Tuning a minibinder against a Nocardia DinB family protein

The surface this binder covered on its target, a DinB family protein from Nocardia, was a spread of strands and loops with a stretch of helix alongside. It mixed exposed aromatic and aliphatic side chains with arginines and acidic residues. All structures and outcomes here came from computation, and nothing said about binding was measured.

Target sequence: MTDLDVSGGSSAAGWRELGDAELVDVADKLRSLVWSWRMDNLMRLLVVFGWQDPIFKSPDWVRFDSGLGPGTCDVMGRDGEAERIEVAVTTLAADDAAGRAGVHDAFARMTTALTATLGEPSARIADVIPEIRWSGEETTLLLTDLLLMVRLRLVTNTWLAEYDEANGVQGQSTI

Starting binder, 65 residues: MKRKFFSNKELVPVYKRVYRELYELSYDPKDSEKMERIMELFHKVQNKDGEDAEEAKDELTELVS

The two are predicted to dock like this:
Amino acid sequence: MTDLDVSGGSSAAGWRELGDAELVDVADKLRSLVWSWRMDNLMRLLVVFGWQDPIFKSPDWVRFDSGLGPGTCDVMGRDGEAERIEVAVTTLAADDAAGRAGVHDAFARMTTALTATLGEPSARIADVIPEIRWSGEETTLLLTDLLLMVRLRLVTNTWLAEYDEANGVQGQSTI
Amino acid sequence: MKRKFFSNKELVPVYKRVYRELYELSYDPKDSEKMERIMELFHKVQNKDGEDAEEAKDELTELVS
Repeated sequence: MTDLDVSGGSSAAGWRELGDAELVDVADKLRSLVWSWRMDNLMRLLVVFGWQDPIFKSPDWVRFDSGLGPGTCDVMGRDGEAERIEVAVTTLAADDAAGRAGVHDAFARMTTALTATLGEPSARIADVIPEIRWSGEETTLLLTDLLLMVRLRLVTNTWLAEYDEANGVQGQSTI
Repeated sequence: MKRKFFSNKELVPVYKRVYRELYELSYDPKDSEKMERIMELFHKVQNKDGEDAEEAKDELTELVS
């Protein structure tokens, strides 16, 4: 069941999303990744994920291609320390109601597939950017509905705490 | 009241336009300078606080509008 017929705002390939096996494979690779978390040491990621040489590189943001197209994988950091590895698991939807529904539906199907394999999520974030989380000791795996696409993200818990403070603190001062 | 980083609510319109522009520019390398500038500004928006982040957000919003 898919809403792939809603894609069409791009001259690139139409809507695609990873199937369950590929999605789980990426999630497993992210969760099991043992790595330095340094922006100057990305070769490990190329080997683990089979990514090509980066299409764009700056000190704290490097973009790679994946099977879903150019610029679909990002490693982001600050002051040379990596904080996030993000992998698109869908291509880009059109910016209209049908595209939004397609992304939302893909997010729901992928949540189900990952829950079946990874177990119960540690959190479900009902925000303008919906997100499902599987917490680890130092990192957290995220499935994120980024409005025009779905991404799997592996983030450091330090970064996540700062992100949550910006999003959660404004309404949490009761008591 | 202090705001060091933007919330998702503040950034939703920027997120959609930035990801759309980066997607399009990744398939059409003729304007790699624009992609580079978008990425520089978006990085500042995501990682800086204070006046630099606000200024970057304003410039980025215009650039991707």

The binder's first helix ran from target D127 and Y163 past a loop bearing L147, L148 and M149 to L92. Its second helix lay over target strand residues F56, W61 and R63. Each variant was built on the running best and compared with it, and mutations always refer to the binder.

1. F5Y+N8A came out behind the starting design in the prediction. Binder N8 had hydrogen-bonded to target D127, Y163 and N167 and rested against I129, whereas alanine only grazed D127 and V128. Binder Y5 found no lasting partner, and the pose shifted. Losing the asparagine's polar network was the likelier cause, though neither mutation was tested alone.

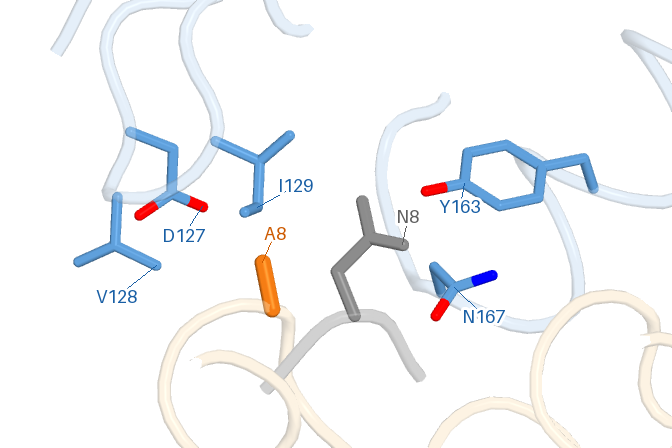
N8A near target D127, Y163 and N167, with the old side chain gray, the new one orange and target residues blue. Here and below, any dashes link polar atoms that lie close in one sampled model; a bond that most other predictions lack is treated as absent in the text.

2. N8K+Y23W finished about level with the start. Lysine formed a salt bridge to target D127 but gave up the hydrogen bond to Y163. Tryptophan reached target T72, T91, L92 and M149, where tyrosine had met only L92. A gain may have offset a loss, or both may have mattered little. The pair was not kept.

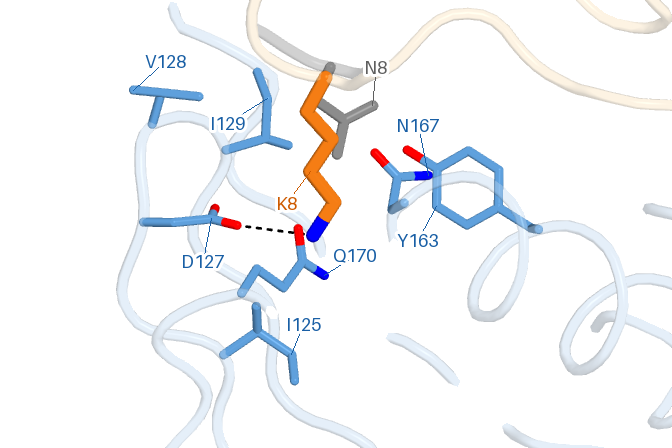
N8K beside target D127, I129, Y163 and N167.

3. K16V+Y23W was superior by the score and became the running best. Valine stayed against target L147 and L148, without lysine's salt bridge to D95, and tryptophan again spread across T72, T91, L92 and M149. The broad indole plausibly suited this partly nonpolar patch, but since it had also appeared in a tie, its partner mutation evidently mattered too.

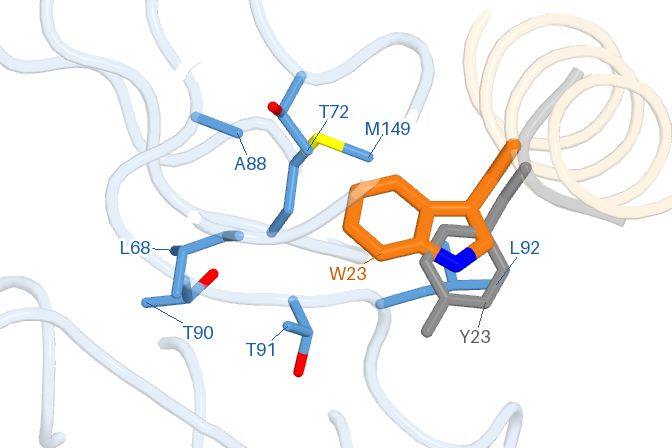
Y23W among target T72, T91, L92 and M149.

4. M35Y+E36D came out ahead in the prediction, and both mutations were carried forward. Tyrosine preserved methionine's contact with target F56 and added a hydrogen bond to R63, while the shorter aspartate largely withdrew from F56. An aromatic ring tipped with a hydroxyl can serve both a phenylalanine and an arginine, making Y35 the more plausible contributor.

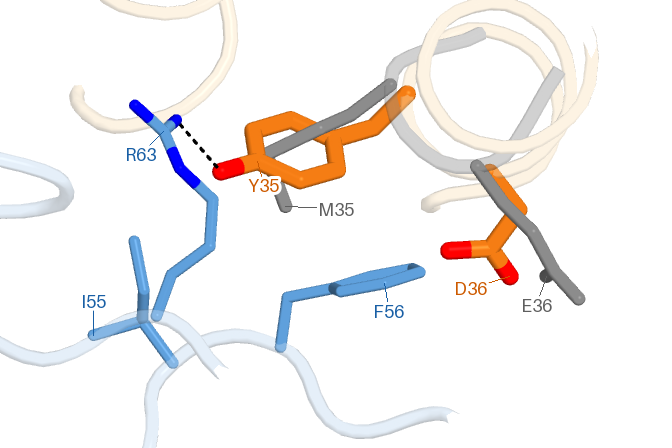
M35Y+E36D next to target I55, F56 and R63.

5. L22V+Q46A fell far behind the running best in the prediction. Binder Q46 had leaned on target W61 and hydrogen-bonded to R84, and alanine scarcely reached either. Position 22 only brushed target R63 before and after. The contacts pointed to the lost glutamine, although valine, a poorer helix former than leucine, could also have contributed.

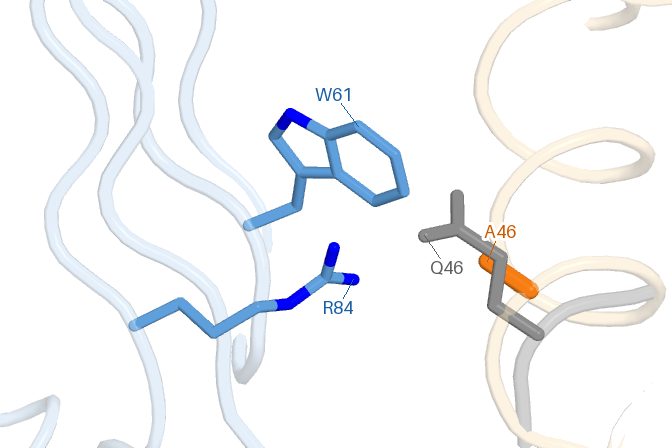
Q46A with target W61 and R84.

6. V16K+N47T left the score essentially unchanged and was set aside. The restored lysine regained its salt bridge to target D95, and threonine settled against R78, but binder N8 lost its hydrogen bond to target D127. Lysine and valine both contacted target L147 and L148, suggesting that either supplied enough hydrocarbon at position 16.

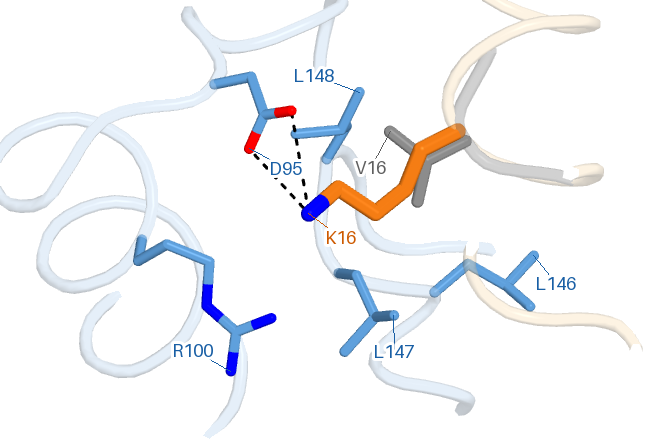
V16K near target D95, L147 and L148.

7. R3W+D36S proved inferior by the score. Binder R3 had formed salt bridges with target E83 and E162, despite lying near the like-charged R78, and tryptophan made no stable contact in its place. Serine, like aspartate, hardly met target F56. The missing charge pairs were therefore the simplest explanation.

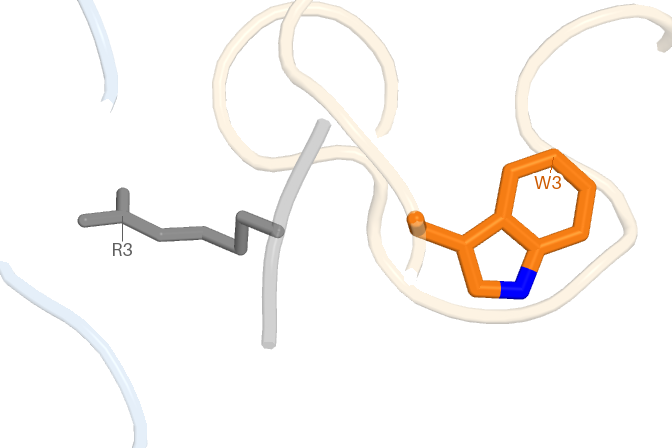
R3W, with the old binder laid onto the new pose and no target residue close enough to be drawn.

8. With K2Y+Y35R, the design came out far behind in the prediction. Arginine still lay against target F56 but lost the hydrogen bond to R63, a residue whose positive charge it shared. Neither side chain at binder position 2 held a steady contact, so the changes at the interface implicated position 35 without fully explaining the size of the drop.

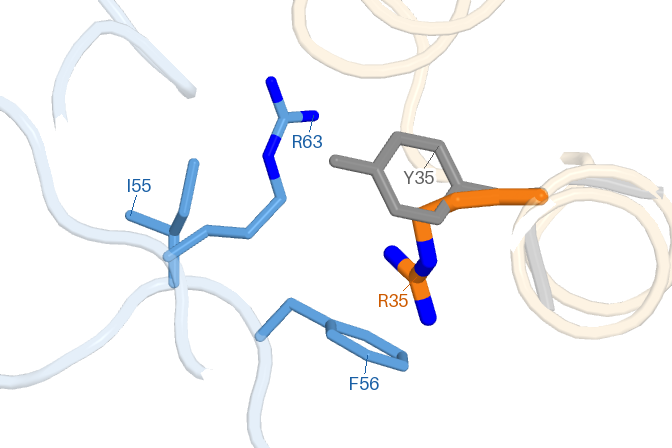
Y35R beside target I55, F56 and R63.

9. M1I+L22F was far inferior by the score. Yet phenylalanine packed against target W61 and R63, where leucine had only skimmed R63, and position 1 remained marginal. Elsewhere, some contacts formed and others broke, including that of binder H43 with target D60. The bulky ring may have disturbed how the helices sat, but the contacts gave no clear explanation.

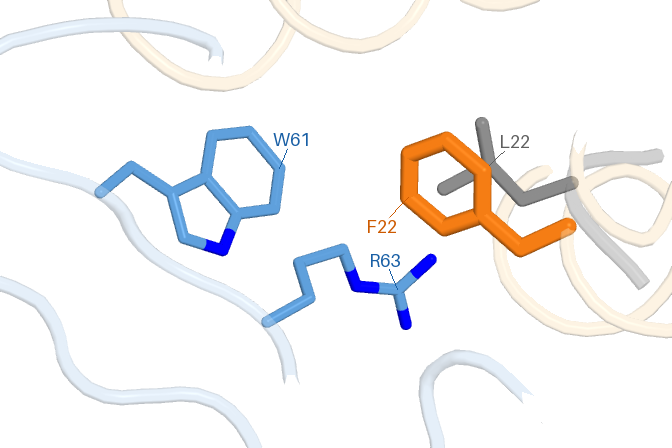
L22F with target W61 and R63.

10. F5Y+F42S roughly tied with the running best and was not adopted. The new tyrosine added a hydrogen bond to target E162, and serine still touched W61 despite being much smaller than phenylalanine. Binder position 42 may not have needed a ring, or the added bond may have masked its loss.

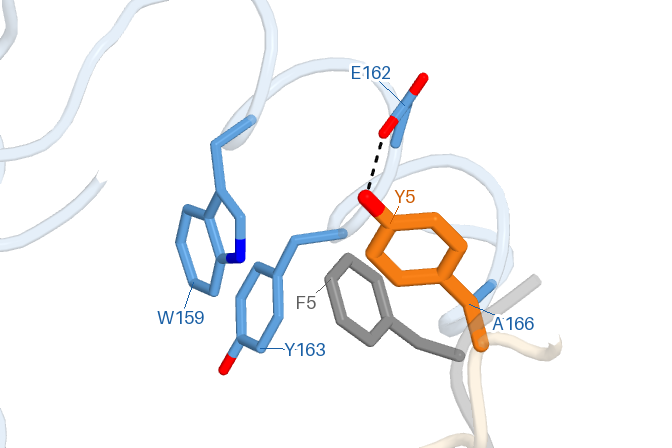
F5Y among target W159, E162, Y163 and A166.

11. The prediction put Y35K+D36L behind the running best. Lysine kept neither of tyrosine's interactions with target F56 and R63. Leucine picked up F56 from the neighbouring position, but a nonpolar contact there apparently could not replace what the tyrosine had provided.

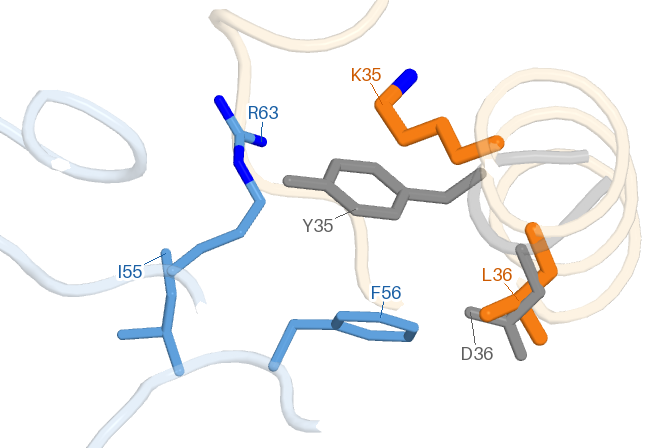
Y35K+D36L near target I55, F56 and R63.

12. Y19F+Y35S was inferior by the score. Without its hydroxyl, binder residue 19 traded target L148 and M149 for R151. Serine at 35 had no persistent contact, presumably being too short to reach target F56 or R63. Two patches changed together, so the blame could not be divided.

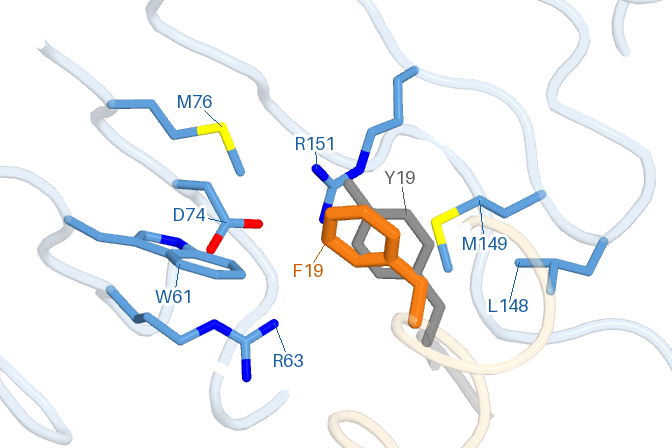
Y19F with target L148, M149 and R151, along with W61 and R63.

13. Y19F+Y35E came out behind in the prediction. Phenylalanine again moved to target R151, while glutamate left F56 and R63 for a salt bridge with K57. Binder M39 also lost target F56. The new charge pair seemingly did not repay the lost packing.

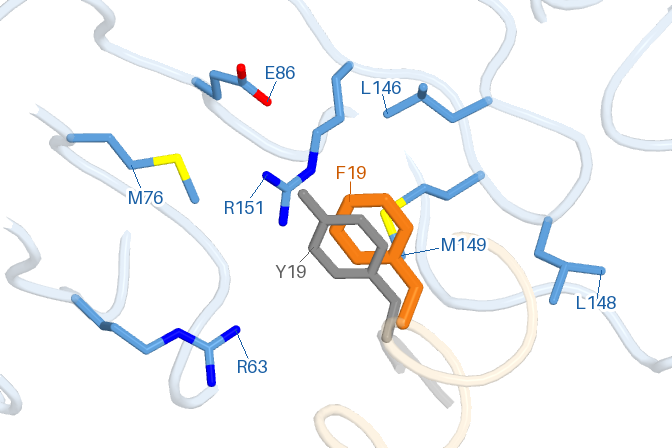
Y19F beside target L146, L148, M149 and R151.

14. By the score, Y27R+Y35F was inferior to the running best. Arginine stayed on target P70 and added a hydrogen bond to its backbone. Phenylalanine retained target F56 but lacked the hydroxyl that had bonded to R63. This suggested that the hydroxyl itself was useful, although a cost from Y27R could not be excluded.

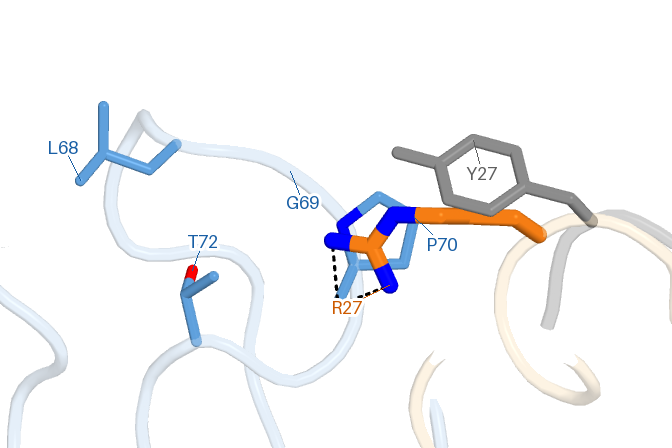
Y27R next to target L68, G69, P70 and T72.

15. M1K+Y19M came out ahead in the prediction and became the running best. Lysine had no settled partner, and methionine covered target L148 and M149 as tyrosine had. Nearby, binder Y15 gained target L146 and binder R20 recovered its salt bridge to target D95, while a few other contacts lapsed. Flexible methionine may have let the helix seat more comfortably, but its effect was not isolated.

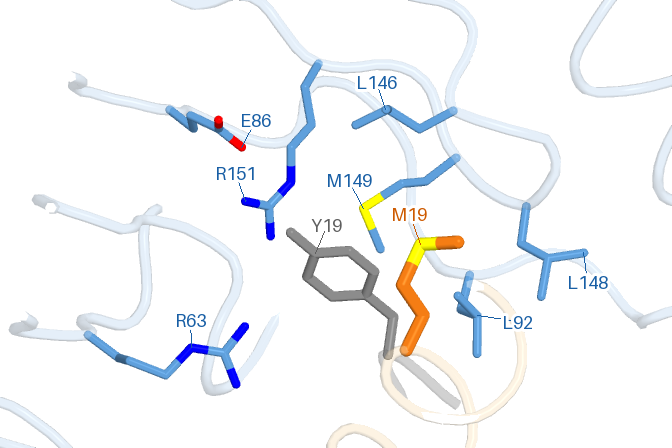
Y19M among target L92, L146, L148 and M149.

16. V12A+Y15R made no appreciable difference to the score, so the running best stood. Alanine held on to target L147 but lost I129, while arginine lay along both L146 and L147, probably using its hydrocarbon stem. Packing gained at one position may have balanced packing lost at the other.

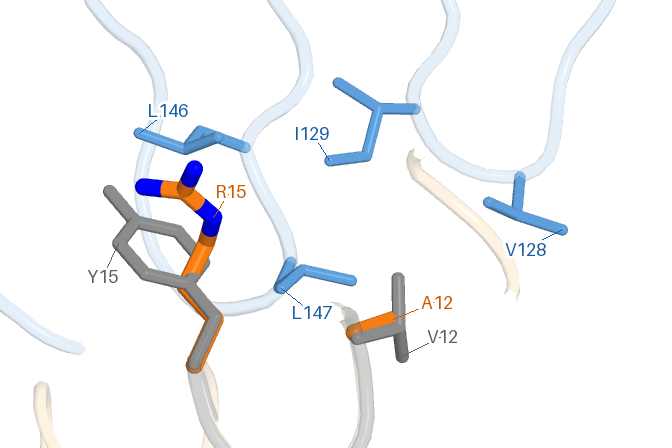
V12A+Y15R near target V128, I129, L146 and L147.

17. K2D+L22M landed far behind in the prediction. In the running best, binder K2 formed a salt bridge with target E165, which the negatively charged aspartate could not maintain. Methionine made fuller contact with target R63, but binder M19 and R20 lost target L148, and binder Y27 lost target P70. Either the charge reversal or a disturbance along the first helix could have been responsible.

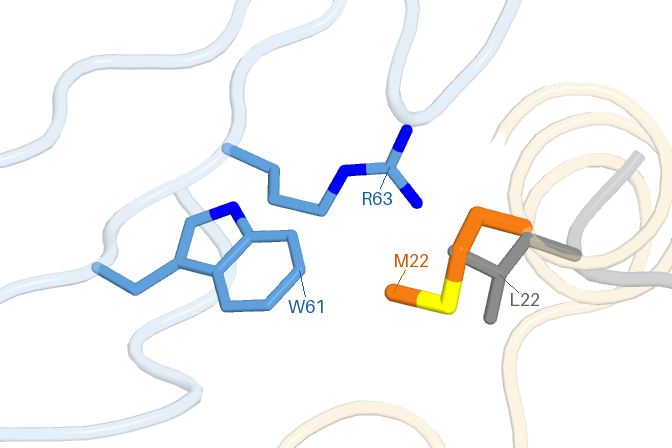
L22M beside target W61 and R63.

The best design overall was variant 15, which carried M1K+K16V+Y19M+Y23W+M35Y+E36D. It came out far ahead of the start in the prediction, with a confidently modelled interface.

Final binder: KKRKFFSNKELVPVYVRVMRELWELSYDPKDSEKYDRIMELFHKVQNKDGEDAEEAKDELTELVS

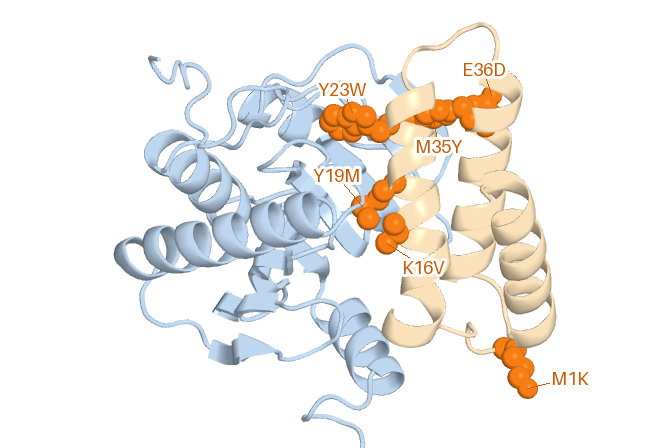
The whole final complex, with the target pale blue, the binder pale orange and side chains that differ from the start as orange spheres.

On the target's strands, the predictions favored nonpolar cover combined with hydrogen bonds to the arginines. Binder Y35 was the clearest case, spanning target F56 and R63: every variant that replaced it, whether with a charged residue, serine or phenylalanine, fell behind, though always alongside a second mutation. Binder M39, F42 and H43 covered target W61, and Q46 supplied a polar side chain long enough to reach target R84.

Across the loops, the favored design placed a large aromatic, W23, on target T72, T91 and L92, and the nonpolar V12, V16 and M19 along target L147 to M149. Binder R20 paired with target D95. Toward the target's helix, the predictions favored a hydrogen-bonding residue at binder position 8, with positive charges at 2 and 3 facing target E165, E83 and E162. Binder positions 12, 15, 16, 42 and 47 appeared more tolerant in the pairs tried.

The predictions argued against trimming binder N8 or Q46 to alanine, removing the charge at 2 or 3, or exchanging Y35. They also favored leaving L22 alone: although it made little contact with the target in the later running bests, all three variants that changed it fell far behind, even when the replacement touched the target more.